# Design review: a minibinder against a Balneolaceae PBP domain-containing protein

The starting design was a 72-residue minibinder, two helices joined by an acidic loop, modelled against a PBP domain-containing protein from Balneolaceae.

Starting design: DYILYIKFLDKLFNYLWNYIEYPIILIFIEIKKEYGDDDDDDEEDDEDFDYLFKFLDYLRPILKIIFFLIFA

Target: MKNLLFLIIFTVAAATQVNAQTYKVIVNSANSTESISKKDLSDIFLKKQTSWKDGTSATPVDLGTRSTTRAAFTLDVHGQSIGAIRSYWQEASFSGSATPPLERKSDADVVAFVSAYPGAVGYVSDATDVSGVKVLTVK

Backbone model:
Amino acid sequence: MKNLLFLIIFTVAAATQVNAQTYKVIVNSANSTESISKKDLSDIFLKKQTSWKDGTSATPVDLGTRSTTRAAFTLDVHGQSIGAIRSYWQEASFSGSATPPLERKSDADVVAFVSAYPGAVGYVSDATDVSGVKVLTVK
Amino acid sequence: DYILYIKFLDKLFNYLWNYIEYPIILIFIEIKKEYGDDDDDDEEDDEDFDYLFKFLDYLRPILKIIFFLIFA
């Protein structure tokens, strides 16, 4: 029993080490932010925090539900199951407290949106060309 | 202390569940990409994901009961 429990813990810990960041977080070039904690980033995307520290309105942009990049971002940044995040938005929409972020179907569309809007924040796959926007360091 | 152990097991299960759910969702996404059209309906995708999450919602408590039977 105890040895099996330790084996399960070790296996999960090793799997989490393999879950290296496969996305880049991007903001408008006018945004002065250089780094952000996963907690603060999560609060912006869940619309628990609606402004950057300088008061500029934060506009999060999600990739579509078919995106493996969205799945990776959700697990890594929100620290909750994807099902739990889906339930969060269902409840928020039902109660009228918040609406989900805007969606774009491609990384290029996310880059274009973030490039155009000073308060925008999005994420794209690590391989995507992010010319014209600023990459945040996620702590 | 056995109470602390039970609380640890609950946190451990919640953590493990995230890493059971995630690959299932990734496989589902890959199937949708492989067999989906570019002219897909967002409502059809929402329905498909609803069925997936209903299945996962049934699976989670079953696995939690088994987990506590083994380790608690």

All structures and outcomes here came from computation, and none from experiment.

On the binder's first helix, N18 and E21 hydrogen-bonded to the target backbone along S81–G83, and Y22 lay against target A71, A72, L75 and I82. On the second, F49 met target T65, F53 covered target I82, G83 and R86, and D50 paired with that arginine. Binder D40 and D45 formed salt bridges with target R66.

## 1. F49H+F53Y

F49H+F53Y scored far below the starting design. The phenylalanines had rested against target T65 and the patch around target I82, and the mutant could not be placed reliably. Both rings became more polar, which may have made them costlier to bury.

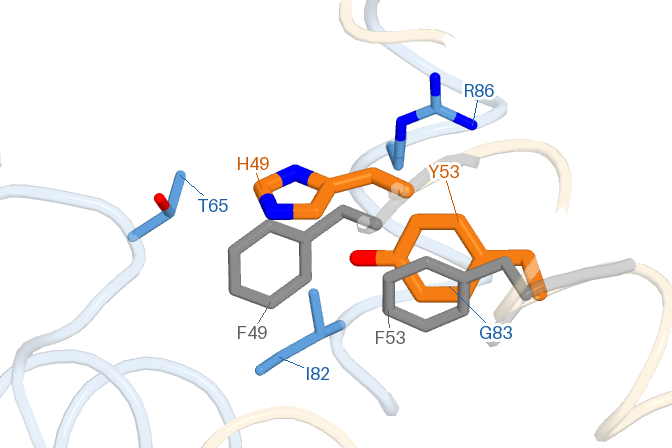
F53Y and F49H beside target T65, I82, G83 and R86, with old side chains gray, new ones orange and target residues blue. Each close-up shows one of several predicted models, with close polar atoms joined by dashes; the description keeps to bonds found in a majority of the models.

## 2. F53L+F71I

F53L+F71I was predicted to bind far worse. It removed the aromatic rings lying on target I82, G83 and R86 and on target L5, and no dependable pose emerged. Smaller aliphatic side chains perhaps could not cover those surfaces.

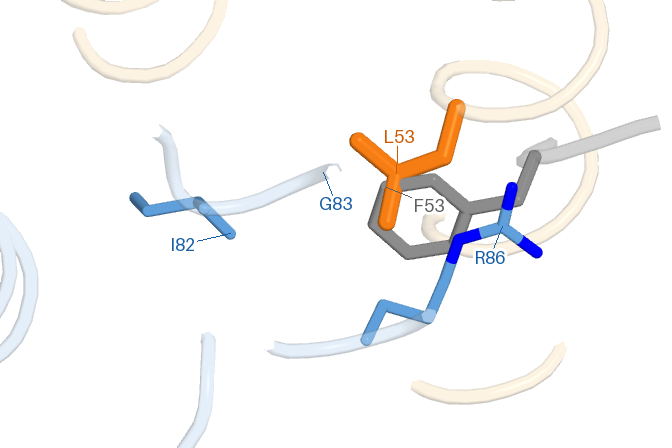
F53L beside target I82, G83 and R86.

## 3. P23Q+K32I+D45I

P23Q+K32I+D45I outperformed the start in silico and became the working design. K32I removed a positive charge near target R66, while I45 packed against that arginine in place of a salt bridge. Binder D40 lost its bridge too. Position 23 made no lasting contact, but removing proline may have steadied the first helix. Reduced repulsion, packing and helix stability could each have contributed.

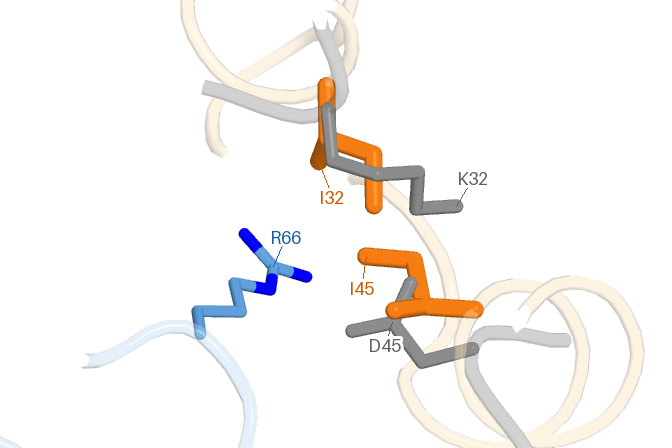
D45I and K32I around target R66.

## 4. E21T+D42E+I45V

Predicted affinity was far lower for E21T+D42E+I45V than for the working design. Binder E21 had bonded to the backbone of target I82 and G83, D42 had paired with target R66 and K105, and I45 had leaned on target R66. The mutant's placement was uncertain, but threonine was plausibly too short to reach that backbone.

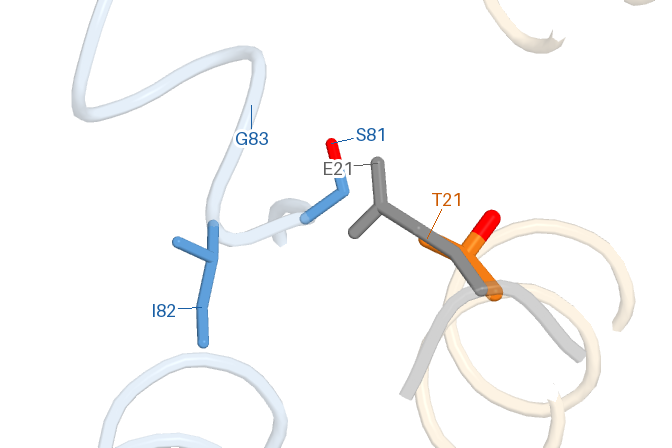
E21T beside target S81, I82 and G83.

## 5. Y15R+E21R

Y15R+E21R underperformed badly in silico. Binder Y15 had no stable contact, making E21R the likelier reason that no clear pose remained. Target I82 and G83 begin a helix, where exposed backbone NH groups generally suit a carboxylate better than an arginine.

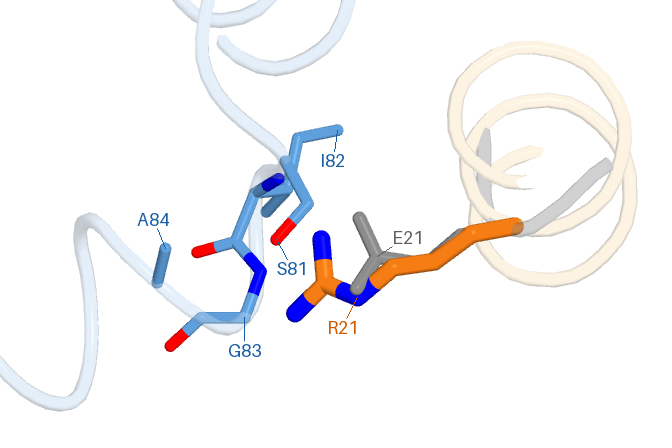
E21R laid onto the earlier design's pose, near target S81, I82, G83 and A84.

## 6. Y5G+Y15N+E21T+D40E

Y5G+Y15N+E21T+D40E scored far below the working design. Its binding mode was unresolved. Binder Y5 and Y15 had no regular partners and D40 only grazed target R66, so suspicion fell on losing E21's hydrogen bonds, though glycine could also have weakened the helix.

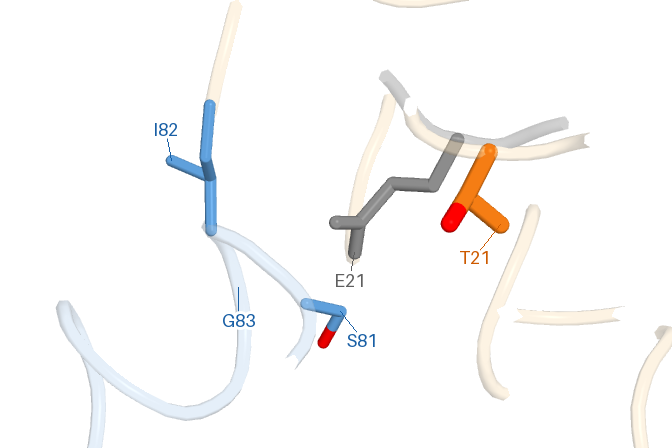
E21T with target S81, I82 and G83.

## 7. L16I+Y19R+I25V+E44K

L16I+Y19R+I25V+E44K was predicted to bind better, and all four edits were carried forward. Binder Y19 had touched target T16, whereas R19 lay against target V18, which binder Y22 now also reached. The smaller V25 kept contact with target I82, and positions 16 and 44 had no persistent contact before or after. The new packing around target V18 may explain the gain, although no edit was isolated.

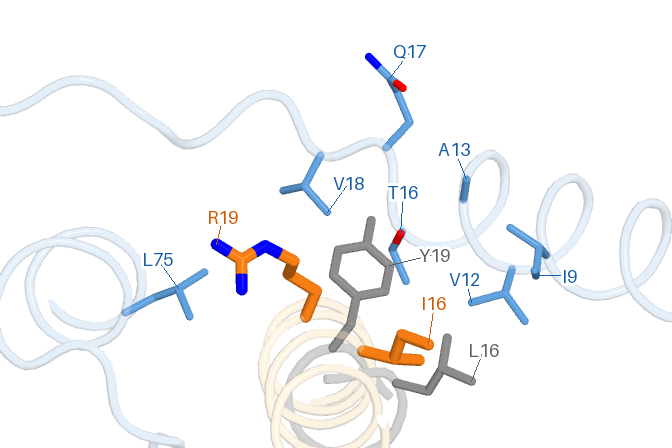
Y19R and L16I near target residues including V12, T16, V18 and L75.

## 8. F49W+D50Q

F49W+D50Q left predicted affinity essentially unchanged and was not kept. W49 still rested on target T65, suggesting room for a larger ring. Q50 only brushed target R86, giving up a salt bridge there and a hydrogen bond to target Q90. A bridge gained between binder D42 and target R66 may have offset the loss.

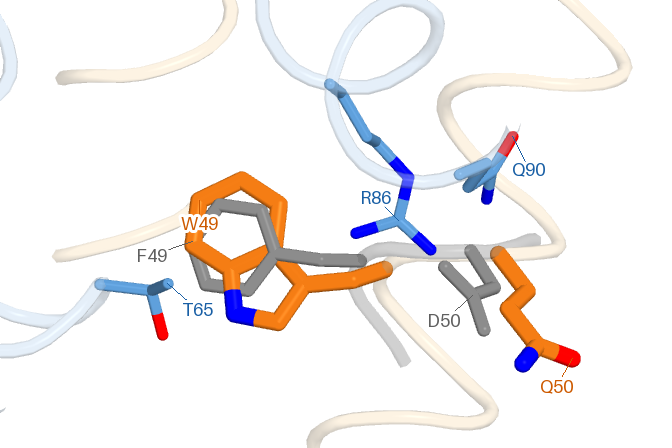
F49W and D50Q beside target T65, R86 and Q90.

## 9. I29E+F49T

With I29E+F49T, predicted affinity was much lower. Binder I29 had packed against target R66 and T68, and F49 against target T65. Glutamate might have paired with the arginine, but no credible complex emerged, possibly because both edits sacrificed nonpolar surface.

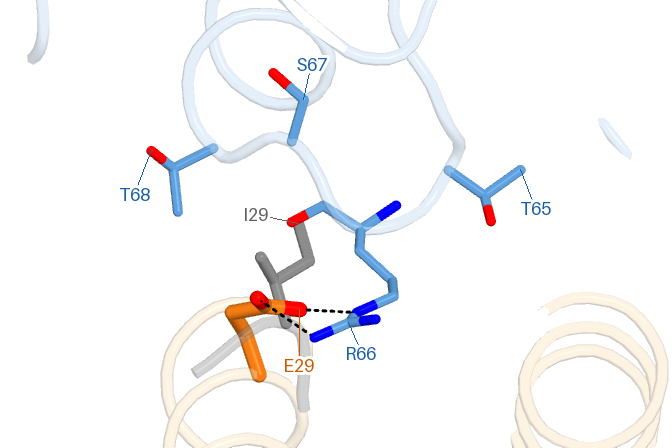
I29E near target T65, R66, S67 and T68.

## 10. W17L+R19M+Y22V

W17L+R19M+Y22V scored far below the working design. Binder W17 had skimmed target S81, R19 had met target V18, and Y22 had spanned target V18, A71, A72 and L75. The mutant found no convincing position, perhaps because valine was too small for that hydrophobic patch.

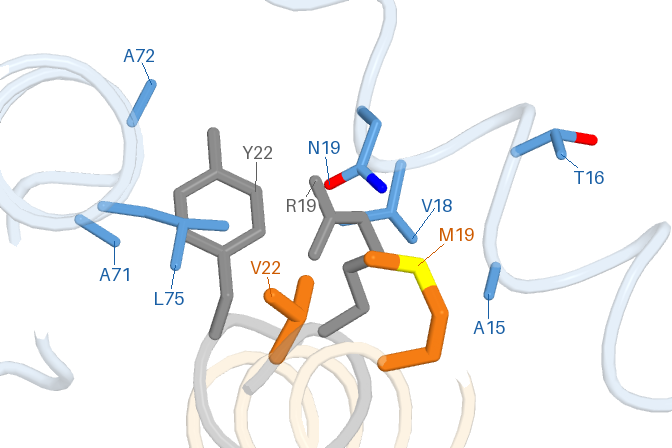
Y22V and R19M near target residues including V18, A71, A72 and L75.

## 11. E21L+F49H

E21L+F49H was predicted to bind much worse. Leucine's side chain could not accept hydrogen bonds from target I82 and G83, and histidine offered target T65 a smaller, more polar ring. Either could explain why the pose became uncertain.

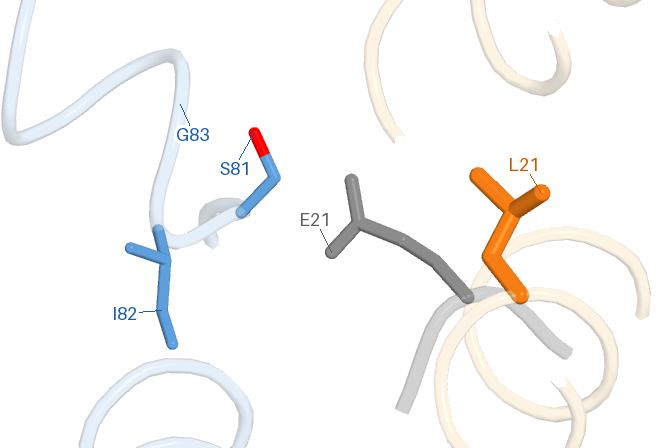
E21L beside target S81, I82 and G83.

## 12. E21S+Y22F+I45Q+D46Y

E21S+Y22F+I45Q+D46Y underperformed by a wide margin in silico. It shortened the side chain bonded to the target backbone, removed binder Y22's hydroxyl, made the contact with target R66 polar, and added bulk near target T65 and R86. Without a trustworthy pose, the contacts could not single out a cause.

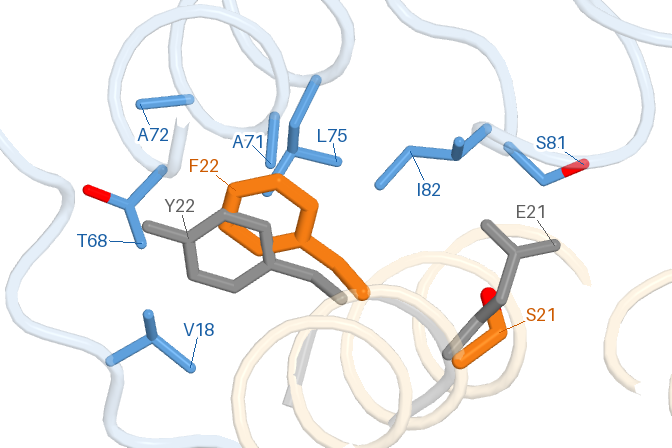
Y22F and E21S laid onto the earlier design's pose, near target residues including V18, A71, L75, S81 and I82.

## 13. E21L+D46W

Predicted affinity was far lower after E21L+D46W. Binder D46 had only lightly touched target T65 and R86, and tryptophan may have crowded them. Losing E21's backbone bonds could equally account for the poorly defined complex.

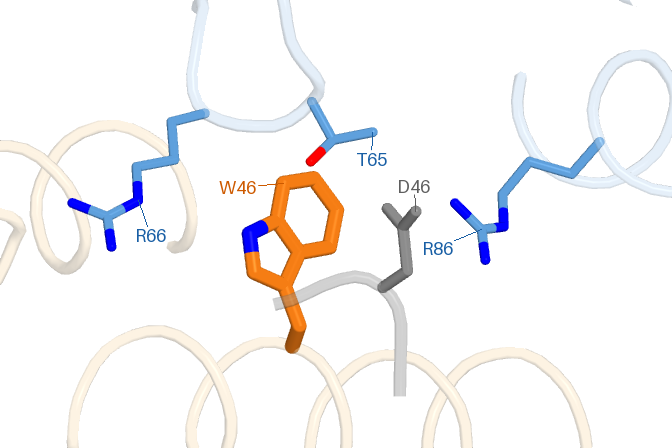
D46W laid onto the earlier design's pose, beside target T65, R66 and R86.

## 14. I16E+Y22F+D46I+F53L

I16E+Y22F+D46I+F53L scored far below the working design. It had no reliable placement despite retaining E21. Binder I16 and D46 had contributed little contact, so the altered ring facing target L75, or the lost ring over target I82 and R86, seemed the likelier cause.

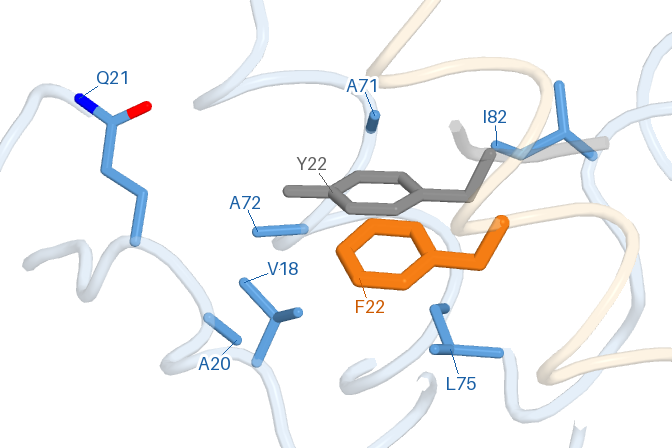
Y22F among target residues including V18, A71, A72, L75 and I82.

## 15. D38E+P61K

D38E+P61K scored above the working design and replaced it. Neither position held a steady target contact before or after, so contacts did not explain the gain. Removing proline may have regularized the binder's second helix.

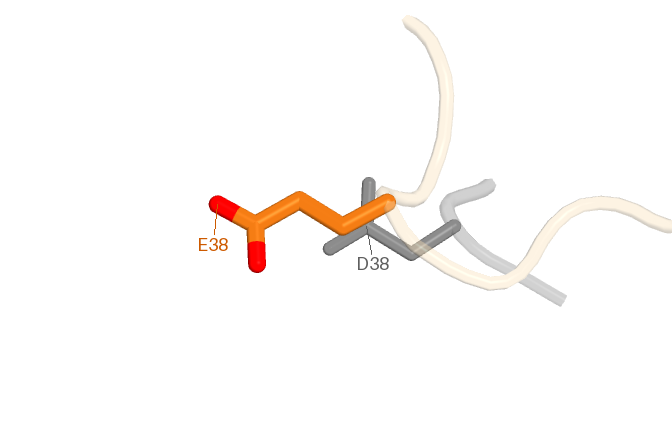
D38E, with no target residue close enough to be drawn.

## 16. K7I+L26Q+I45D+K61Y

K7I+L26Q+I45D+K61Y was predicted to bind far worse. Yet Q26 still met target T68, D45 regained its salt bridge with target R66, and binder I32 now packed against that arginine. Positions 7 and 61 remained without regular partners. The contacts gave no clear explanation, though burying polar groups at 26 and 45 may have cost more than the bridge returned.

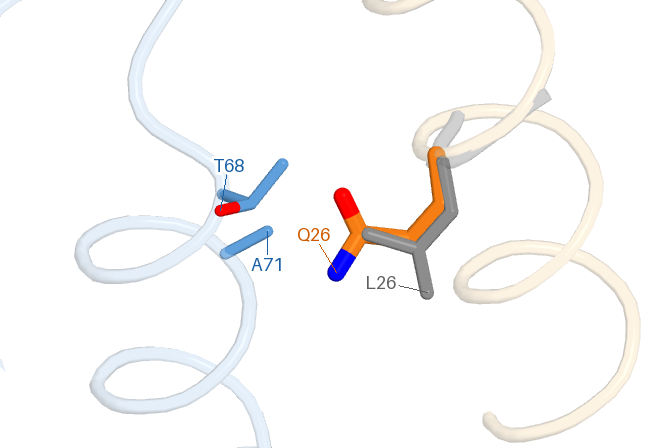
L26Q beside target T68 and A71.

## 17. L26K+I29L

L26K+I29L underperformed the working design in silico. K26 lost leucine's contact with target T68, while L29 kept touching target R66 and T68. Farther off, binder F71 traded target I9 for I8. The missing hydrophobic contact at 26 was a plausible cause.

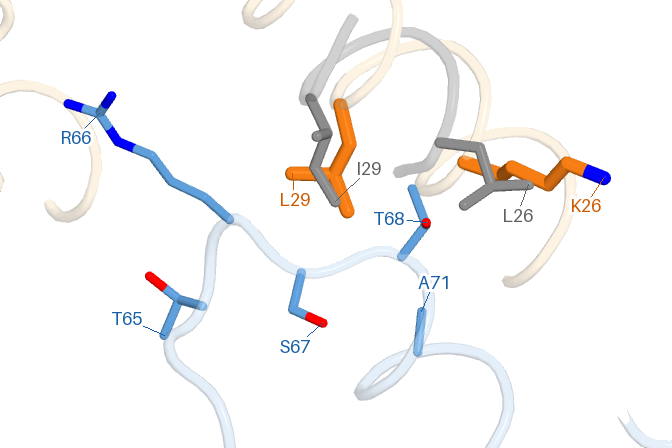
I29L and L26K near target T65, R66, S67, T68 and A71.

## 18. Y22I+D42W+I70L

Predicted affinity was much lower for Y22I+D42W+I70L. It removed the ring covering target V18, A71, A72 and L75 and the carboxylate paired with target K105, and either loss could have left the pose unsettled. Binder I70 had made only glancing contact with target L5.

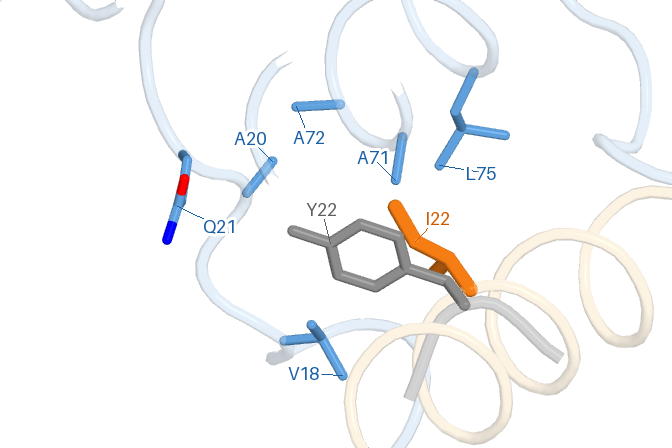
Y22I among target V18, A20, Q21, A71, A72 and L75.

## What the target wants from a binder

The best design was mutant 15, which carried L16I+Y19R+P23Q+I25V+K32I+D38E+E44K+D45I+P61K. It was predicted to bind far better than the start, with moderate confidence in the modelled interface.

Final design: DYILYIKFLDKLFNYIWNRIEYQIVLIFIEIIKEYGDEDDDDEKIDEDFDYLFKFLDYLRKILKIIFFLIFA

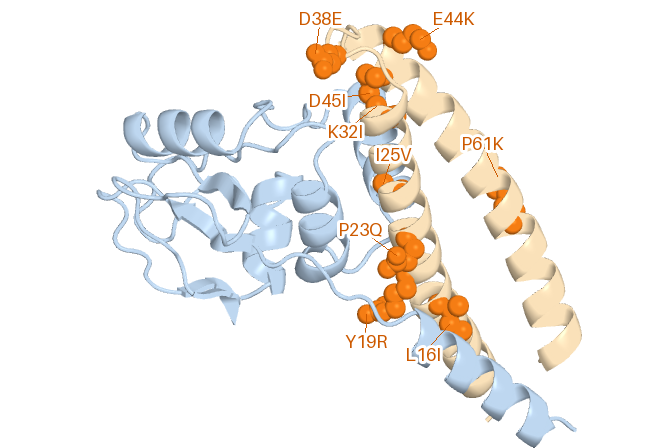
The whole final complex, with the target pale blue, the binder pale orange and side chains that differ from the start as orange spheres.

Every mutant combined edits, so preferences at single positions are inferences. The predictions favored keeping three binder residues above all: E21 to accept hydrogen bonds from the backbone of target I82 and G83, Y22 to cover target V18, A71, A72 and L75, and F53 to lie across target I82, G83 and R86. Every mutant that altered one scored far lower, even when that substitution was conservative.

Around these, the predictions favored hydrophobic side chains at binder 25, 26, 29 and 45, facing target I82, T68 and R66, and phenylalanine or tryptophan at 49 against target T65. Binder N18, R19 and F71 extended the interface, while D42 and D50 paired with target K105 and R86. The improved designs also shed helical prolines and the lysine beside target R66. The predictions argued against putting polar residues at 26, 29, 45 or 49, even where doing so gained a salt bridge.